Student: A leucine on one of the target's strands is gripped by three binder side chains at once. The target is the phage transcriptional regulator AlpA from Desulfovibrionaceae, and the binder is a nanobody, numbered sequentially rather than by an antibody scheme.

Target: MGGHSQKENGQLQNDLHKPERLLRLPAVLDRIGYKRSRFLDLVRQGVFPKPVKLGGRAVAWPESVVDDLVDRLVAGKGATHE

Starting binder: QVQLQESGGGLVQAGGSLRLSCTTSGFTSSINGKSWFRQAPGEEREFVGAIDVKDGNTYYADSVKGRFTISRDNAKNTFYLQMNSLKTEDTAVYYCAAIEFDYDTGEYFIYWGQGTQVTVSS

The two are predicted to dock like this:
Amino acid sequence: MGGHSQKENGQLQNDLHKPERLLRLPAVLDRIGYKRSRFLDLVRQGVFPKPVKLGGRAVAWPESVVDDLVDRLVAGKGATHE
Amino acid sequence: QVQLQESGGGLVQAGGSLRLSCTTSGFTSSINGKSWFRQAPGEEREFVGAIDVKDGNTYYADSVKGRFTISRDNAKNTFYLQMNSLKTEDTAVYYCAAIEFDYDTGEYFIYWGQGTQVTVSS
């Protein structure tokens, strides 16, 4: 959520580090509207961002990464992919 | 308060080596993992590698396997990224990160460092 450069750039200068929520796959799919197999296929192809590992086999995506992806998809929805 | 601070970035020739450090403070015992990411201009932040705090196992992106090594010194609250056989495509801002599980909410959070620039010249 804080990873986007809002016009005011967020918190870039100080040693205060804003934590960022990690989203598990169900929450990601709910935000972007893709089916699981299609989303994961695009992640494998490098089209969508790869997750961070939580330990064991568990993975998650930073919320800012997912929000950025949603913004890109909304801007290009119904058009050719970049 | 939670803090991560990277150091050790700089300019290095292709084929060279560089070691990054990340000092962490203010964390509770709920830390699950520590990791490195990188971001080149105009690109998305990319996973580089991680160390699982519980078992010490390390994991790496395919693009860096065999060239980069993560280690830690718990007495100094520091973990490292040793980068060998550097290539121009390794040029990026490198971020350390820590993953914390919040027992009150049941959610995971990632804390980012401010980044350190690594530039690999040909």

Tutor: That is Leu22. It shares the site with target residues His17, Pro19, Glu20 and Arg21, and with a second strand, Val52 to Gly55. Each step is compared with the reference, the best design so far. All structures and binding effects here come from computation, not measurement.

Student: The first step is Asp52→Asn/Ile99→Leu/Tyr108→Asn. Binder Asp52 grazes target Gly55 and Gly56, and Ile99 rests against Leu22, Val52 and Leu54. Tyr108 covers both leucines and shares a backbone hydrogen bond with Leu22. If built, would this variant beat the start?

Tutor: Probably not; it is predicted to fall short. No reliable pose emerges. Asparagine may be too small and polar to cover two leucines, though any of the three mutations could be responsible.

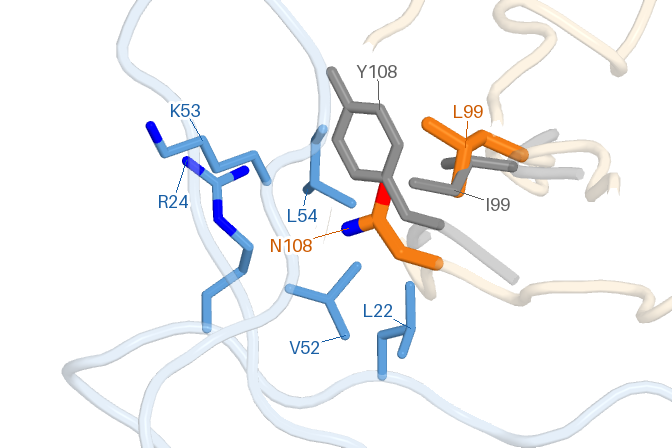
Tyr108→Asn and Ile99→Leu, old side chains gray and new ones orange, with target Leu22, Val52 and Leu54 in blue. Only one of the repeated predictions is pictured each time, with dashes for its possible hydrogen bonds; the text counts only contacts that most of the models share.

Student: Binder Glu107 forms a salt bridge with target Arg21, Tyr111 leans on Pro19, and Ile99 sits as before. True or false: Ile99→Leu/Glu107→Ser/Tyr111→Phe weakens binding.

Tutor: True, as predicted. The pose is uncertain, but serine cannot supply the charge that paired with Arg21, which is one plausible cost.

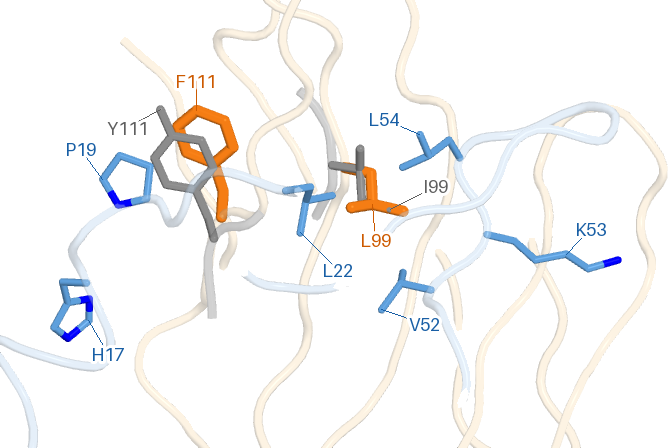
Ile99→Leu and Tyr111→Phe, with target Pro19, Leu22 and Leu54.

Student: Binder Tyr59 lies against target Lys53, Tyr108 covers the leucines, and Phe109 spans Pro19, Glu20 and Arg21. Say what Tyr59→Trp/Tyr108→Met/Phe109→His does to the interaction.

Tutor: It is expected to loosen it. The new contacts are unresolved; perhaps flexible methionine and polar histidine cover this strand less well than the original rings.

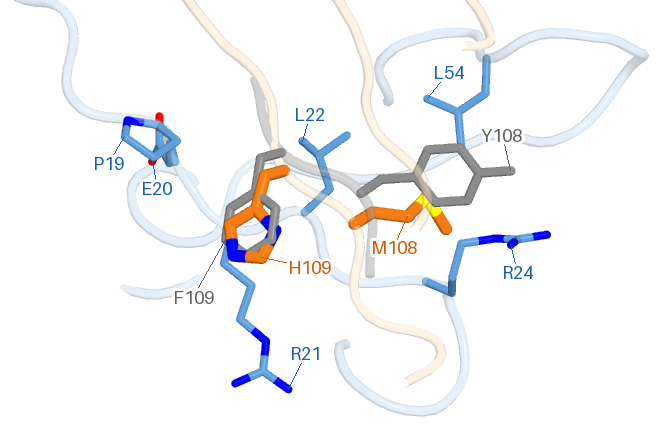
Tyr108→Met and Phe109→His, with target Pro19, Arg21, Leu22 and Leu54.

Student: What's the verdict on Tyr59→Ser/Ile99→Tyr/Tyr108→Trp, which replaces the binder's ring on target Lys53 and two side chains on the leucines?

Tutor: Favourable: predicted binding improves, and this becomes the reference. Trp108 keeps the backbone bond and both leucine contacts. Tyr99 meets Leu22, Lys53 and Leu54 and hydrogen-bonds to the Lys53 backbone, while Ser59 only brushes Lys53. Tryptophan's broader ring may bury the leucines better, though its share is not isolated.

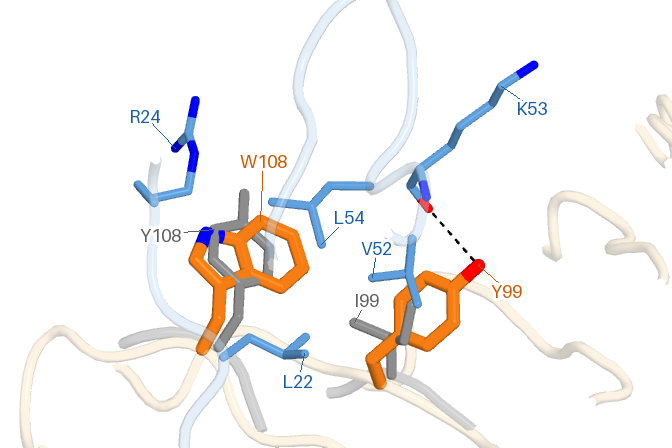
Tyr108→Trp and Ile99→Tyr, with target Leu22, Lys53 and Leu54.

Student: Binder Ile110 touches target Glu20 and Leu22 and bonds to Glu20 backbone to backbone. Glu107 pairs with Arg21, and Trp108 covers the leucines. Would Glu107→Trp/Trp108→Tyr/Ile110→Phe beat the reference?

Tutor: Probably not; modelled binding is weaker, without a dependable pose. Losing the salt bridge, shrinking the ring at 108 or crowding position 110 could each contribute.

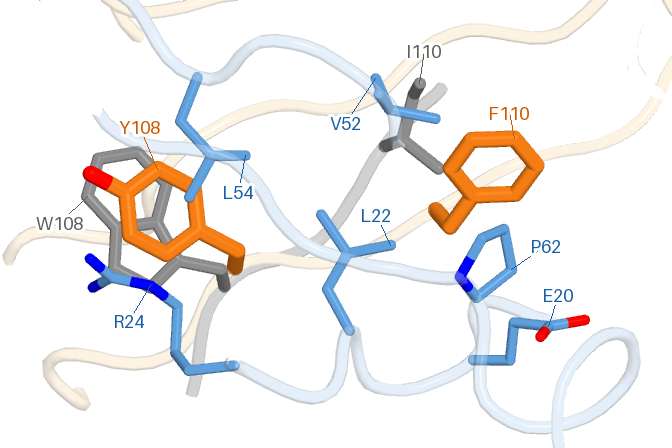
Ile110→Phe and Trp108→Tyr, with target Glu20, Leu22 and Leu54.

Student: Binder Gly33 and Phe101 have no steady contacts, while Tyr99 holds target Lys53 and the leucines. True or false: Gly33→Leu/Tyr99→Ile/Phe101→Tyr makes a weaker binder.

Tutor: False, it is predicted to be stronger, and all three mutations carry forward. The pose shifts: Leu33 skims Lys53, Leu54 and Gly55, Ile99 touches Leu22, and Tyr101 finds no partner. The hydrogen bond to Lys53 goes, as does binder Trp112's contact with target Pro62. Leu33 may add hydrophobic cover, but such light contacts hardly explain the gain.

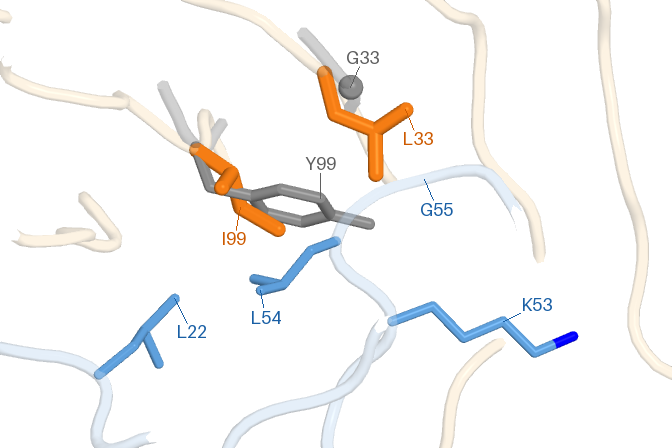
Tyr99→Ile and Gly33→Leu, with target Leu22, Lys53, Leu54 and Gly55.

Student: Binder Phe109 now rests on target Pro19 and Arg21; Thr28 and Asn57 make no lasting contact. What does Thr28→Ile/Asn57→Ser/Phe109→Tyr do?

Tutor: Nothing notable; the predicted interaction holds, and the reference stays. Tyr109 keeps the same partners, while Ile28 and Ser57 gain none. The ring seems to do the work, with or without a hydroxyl.

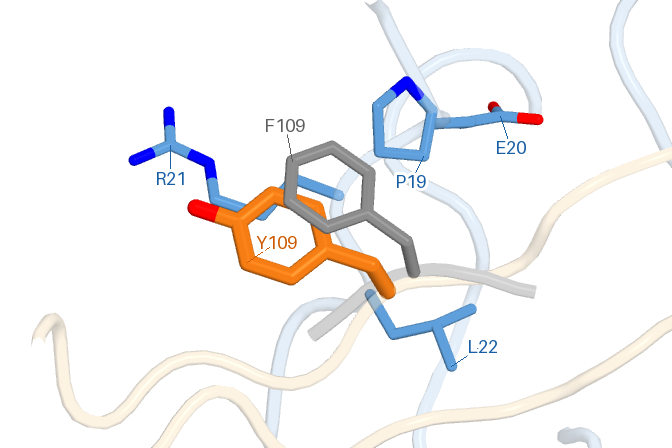
Phe109→Tyr, with target Pro19, Glu20, Arg21 and Leu22.

Student: And the verdict on Lys34→Glu/Trp108→Tyr/Phe109→Tyr? Binder Lys34 has no steady partner; the two rings cover the target's leucines, Pro19 and Arg21.

Tutor: Unfavourable, with weaker computed binding. Both tyrosines retain those contacts and Glu34 makes none, but binder Trp112 loses its hydrogen bond to target Glu20. Since Tyr109 seemed tolerated, the smaller ring at 108 or the charge reversal is the likelier cause.

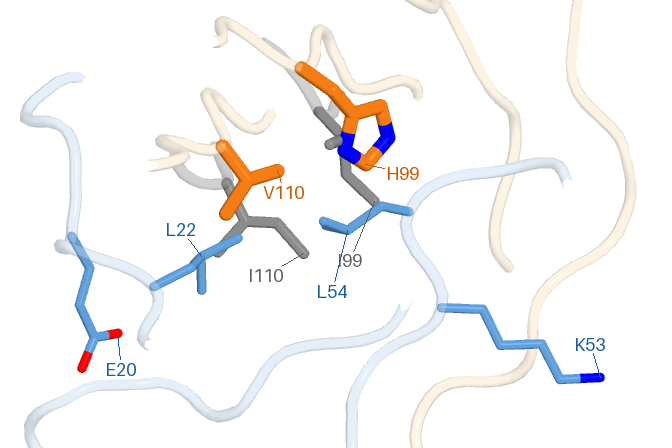
Ile110→Val and Ile99→His, with target Glu20, Leu22, Lys53 and Leu54.

Student: Just before that step, from the same reference, comes Leu33→Trp/Ile99→His/Ile110→Val. Binder Leu33 skims the target's second strand, Ile99 touches Leu22, and Ile110 holds Glu20 and Leu22. Would this variant bind better?

Tutor: Probably not; it is predicted to fall far short, with no settled pose. Polar histidine and shorter valine may leave Leu22 poorly covered, and tryptophan may crowd position 33. Neither this variant nor Lys34→Glu/Trp108→Tyr/Phe109→Tyr is kept.

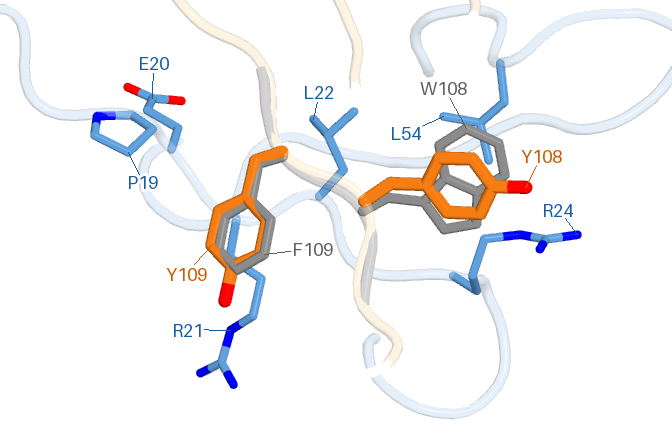
Trp108→Tyr and Phe109→Tyr, with target Pro19, Arg21, Leu22 and Leu54.

Student: Binder Ser59 currently has no steady contact, and Trp108 and Phe109 lie along the target's Leu22 strand. True or false: Ser59→Tyr/Trp108→Tyr/Phe109→Tyr weakens binding.

Tutor: True, according to the prediction. Yet Tyr59 reaches Lys53, Tyr109 adds Glu20, and Tyr108 keeps tryptophan's partners. The contacts do not explain the loss, although it fits a preference for the larger ring at 108.

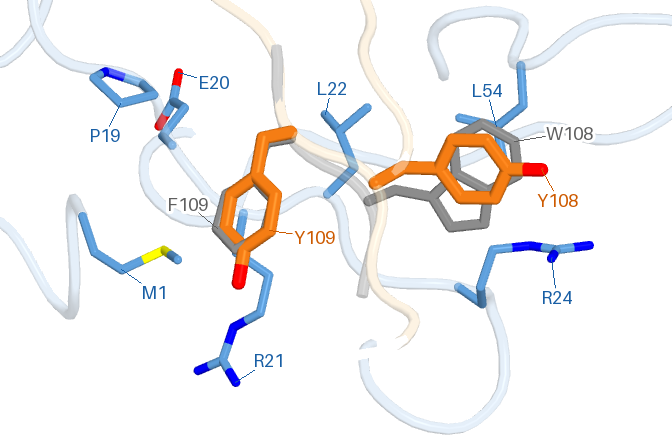
Trp108→Tyr and Phe109→Tyr, with target Pro19, Glu20, Arg21, Leu22 and Leu54.

Student: Say what Trp108→His/Phe109→Asn/Tyr111→Met does. These binder rings cover, in order, the target's leucines, Pro19 with Arg21, and Pro19 again.

Tutor: It greatly loosens the modelled interaction, and no trustworthy pose remains. Replacing three large aromatics probably removes much of the surface that shields this patch from water.

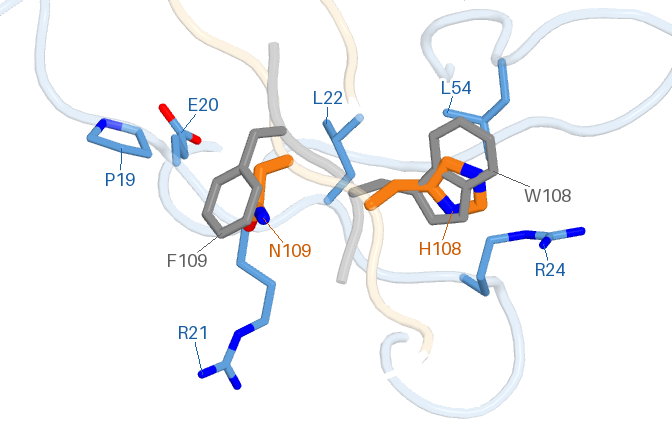
Trp108→His and Phe109→Asn, with target Pro19, Arg21, Leu22 and Leu54.

Student: Leu33→Gly/Ser59→Tyr/Trp108→Tyr restores three starting residues. Binder Leu33 skims the target's second strand, Ser59 is free, and Trp108 covers the leucines. What's the verdict?

Tutor: Very unfavourable, with much weaker predicted binding. Gly33 and Tyr59 make no steady contact, while Tyr108 keeps the existing ones. Elsewhere, binder Asn32 bonds to the Leu54 backbone, Ile99 reaches Leu54 and Phe109 reaches Glu20. Those additions apparently cannot replace the bulk at 33 and 108.

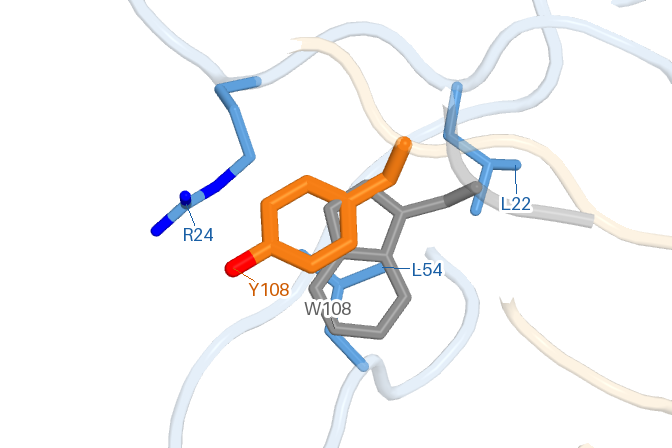
Trp108→Tyr, with target Leu22, Arg24 and Leu54.

Student: Binder Thr28, Lys34 and Tyr103 all lack steady target contacts. Assuming Thr28→Ile/Lys34→Leu/Tyr103→Arg were built, would it beat the reference?

Tutor: Most likely, yes; predicted binding improves, making it the new reference. The pose shifts, but none of the new residues engages the target, so direct contacts offer no explanation. An effect on how the loops sit is possible.

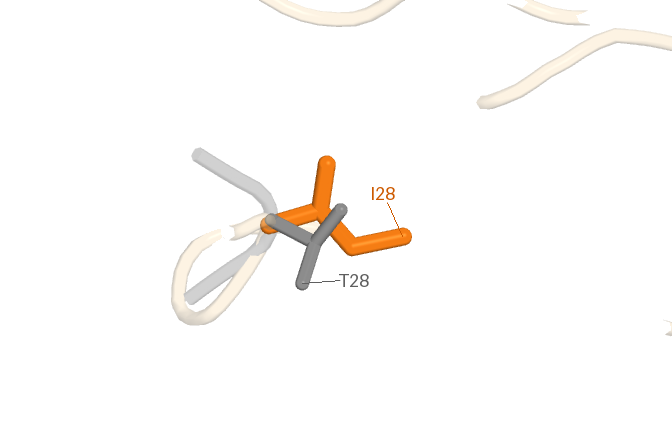
Thr28→Ile, with the old binder laid onto the new pose and no target residue near enough to draw.

Student: Now binder Ser59 brushes target Lys53, Phe109 covers Pro19 and Arg21, and Ile110 holds Glu20 and Leu22. True or false: Ser59→Gly/Phe109→Ser/Ile110→His weakens binding.

Tutor: True, and the predicted loss is large. The variant cannot be placed with confidence. Two polar replacements probably strip away hydrophobic support around the backbone pairing.

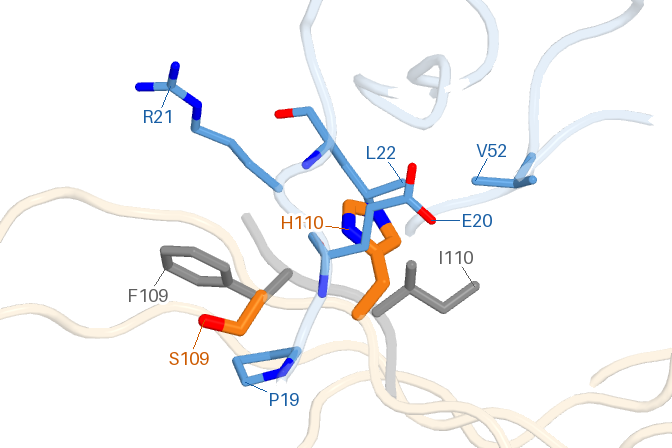
Ile110→His and Phe109→Ser, laid onto the earlier design's pose, with target Pro19, Glu20, Arg21 and Leu22.

Student: What does Ser59→Tyr/Trp108→Tyr/Phe109→Tyr do to this newer reference, where Ser59 brushes target Lys53 and both binder rings have their usual partners?

Tutor: It sharply loosens the computed interaction. The pose moves, Tyr59 only grazes target Gly56, and binder Trp112 loses its bond to Glu20. Tyr108 keeps its partners and Tyr109 adds Glu20, so touching the same residues apparently does not ensure an equally good fit.

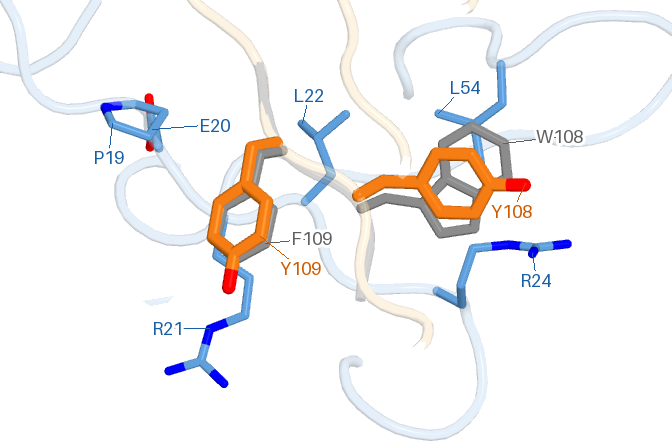
Trp108→Tyr and Phe109→Tyr, with target Pro19, Glu20, Leu22 and Leu54.

Student: What's the verdict on Asp55→Ser/Ser59→Tyr/Phe109→Tyr? Binder Asp55 has no steady partner, Ser59 brushes target Lys53, and Phe109 covers Pro19 and Arg21.

Tutor: Unfavourable; binding is expected to weaken. Ser55 and Tyr59 make no lasting contact and Tyr109 keeps its partners, but binder Glu107 loses its salt bridge to Arg21. Trp108 is intact here, so Tyr59 may also share the blame for earlier losses.

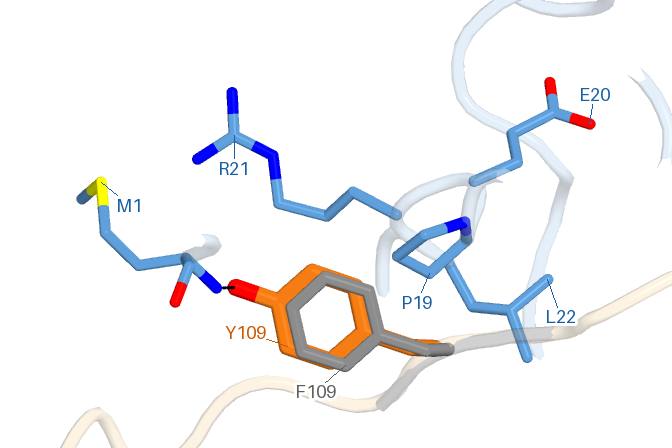
Phe109→Tyr, with target Pro19, Glu20 and Arg21.

Student: Binder Asn32 grazes target Leu54, Glu107 pairs with Arg21, and Phe109 sits as before. Would Asn32→Gln/Glu107→Asp/Phe109→Asn beat the reference?

Tutor: Probably not; predicted binding is far weaker. In a shifted pose, Asp107 touches Arg21 without a salt bridge, Asn109 merely skims Pro19 through Leu22, and Gln32 has no partner. Binder Leu33 loses Lys53, although Gln1 bonds to the His17 backbone. Aspartate may be too short, and asparagine too small to replace the ring.

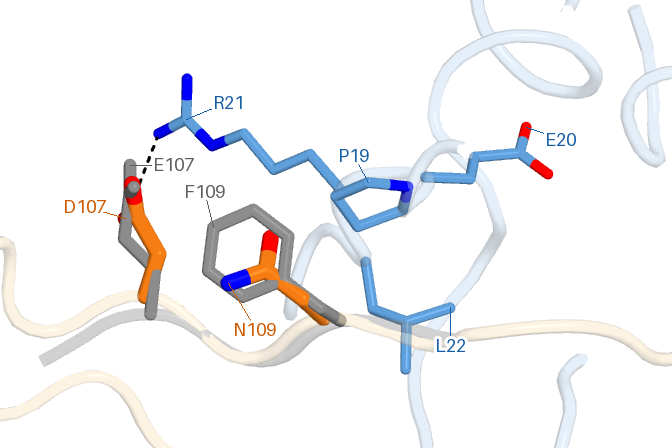
Phe109→Asn and Glu107→Asp, with target Pro19, Glu20, Arg21 and Leu22.

Student: Which design is best overall?

Tutor: The one carrying Thr28→Ile/Gly33→Leu/Lys34→Leu/Tyr59→Ser/Phe101→Tyr/Tyr103→Arg/Tyr108→Trp. It is predicted to bind far better than the start, with moderate confidence in its interface.

Final binder: QVQLQESGGGLVQAGGSLRLSCTTSGFISSINLLSWFRQAPGEEREFVGAIDVKDGNTSYADSVKGRFTISRDNAKNTFYLQMNSLKTEDTAVYYCAAIEYDRDTGEWFIYWGQGTQVTVSS

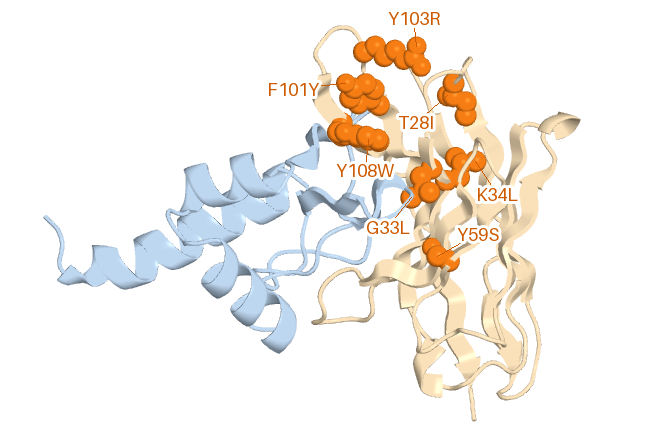
The final complex, target pale blue and binder pale orange, with side chains that differ from the start as orange spheres.

Student: So what does this target want?

Tutor: The predictions favor a CDR3 loop that pairs its backbone with the target's, binder 108 to Leu22 and 110 to Glu20, surrounded by hydrophobic side chains. That means tryptophan at 108 over Leu22 and Leu54, isoleucine at 110, and isoleucine or tyrosine at 99. They favor phenylalanine or tyrosine at 109 over Pro19 and Arg21, keeping Tyr111 on Pro19, and glutamate at 107 to reach Arg21. Around this core, binder Leu33, Phe37 and Phe47 cover the second strand, and Trp112 bonds to Glu20.

They disfavor small or polar replacements for the core's hydrophobic residues, losing the salt bridge, and probably tyrosine at 59. Because the mutations always come in groups, each single-position preference remains an inference.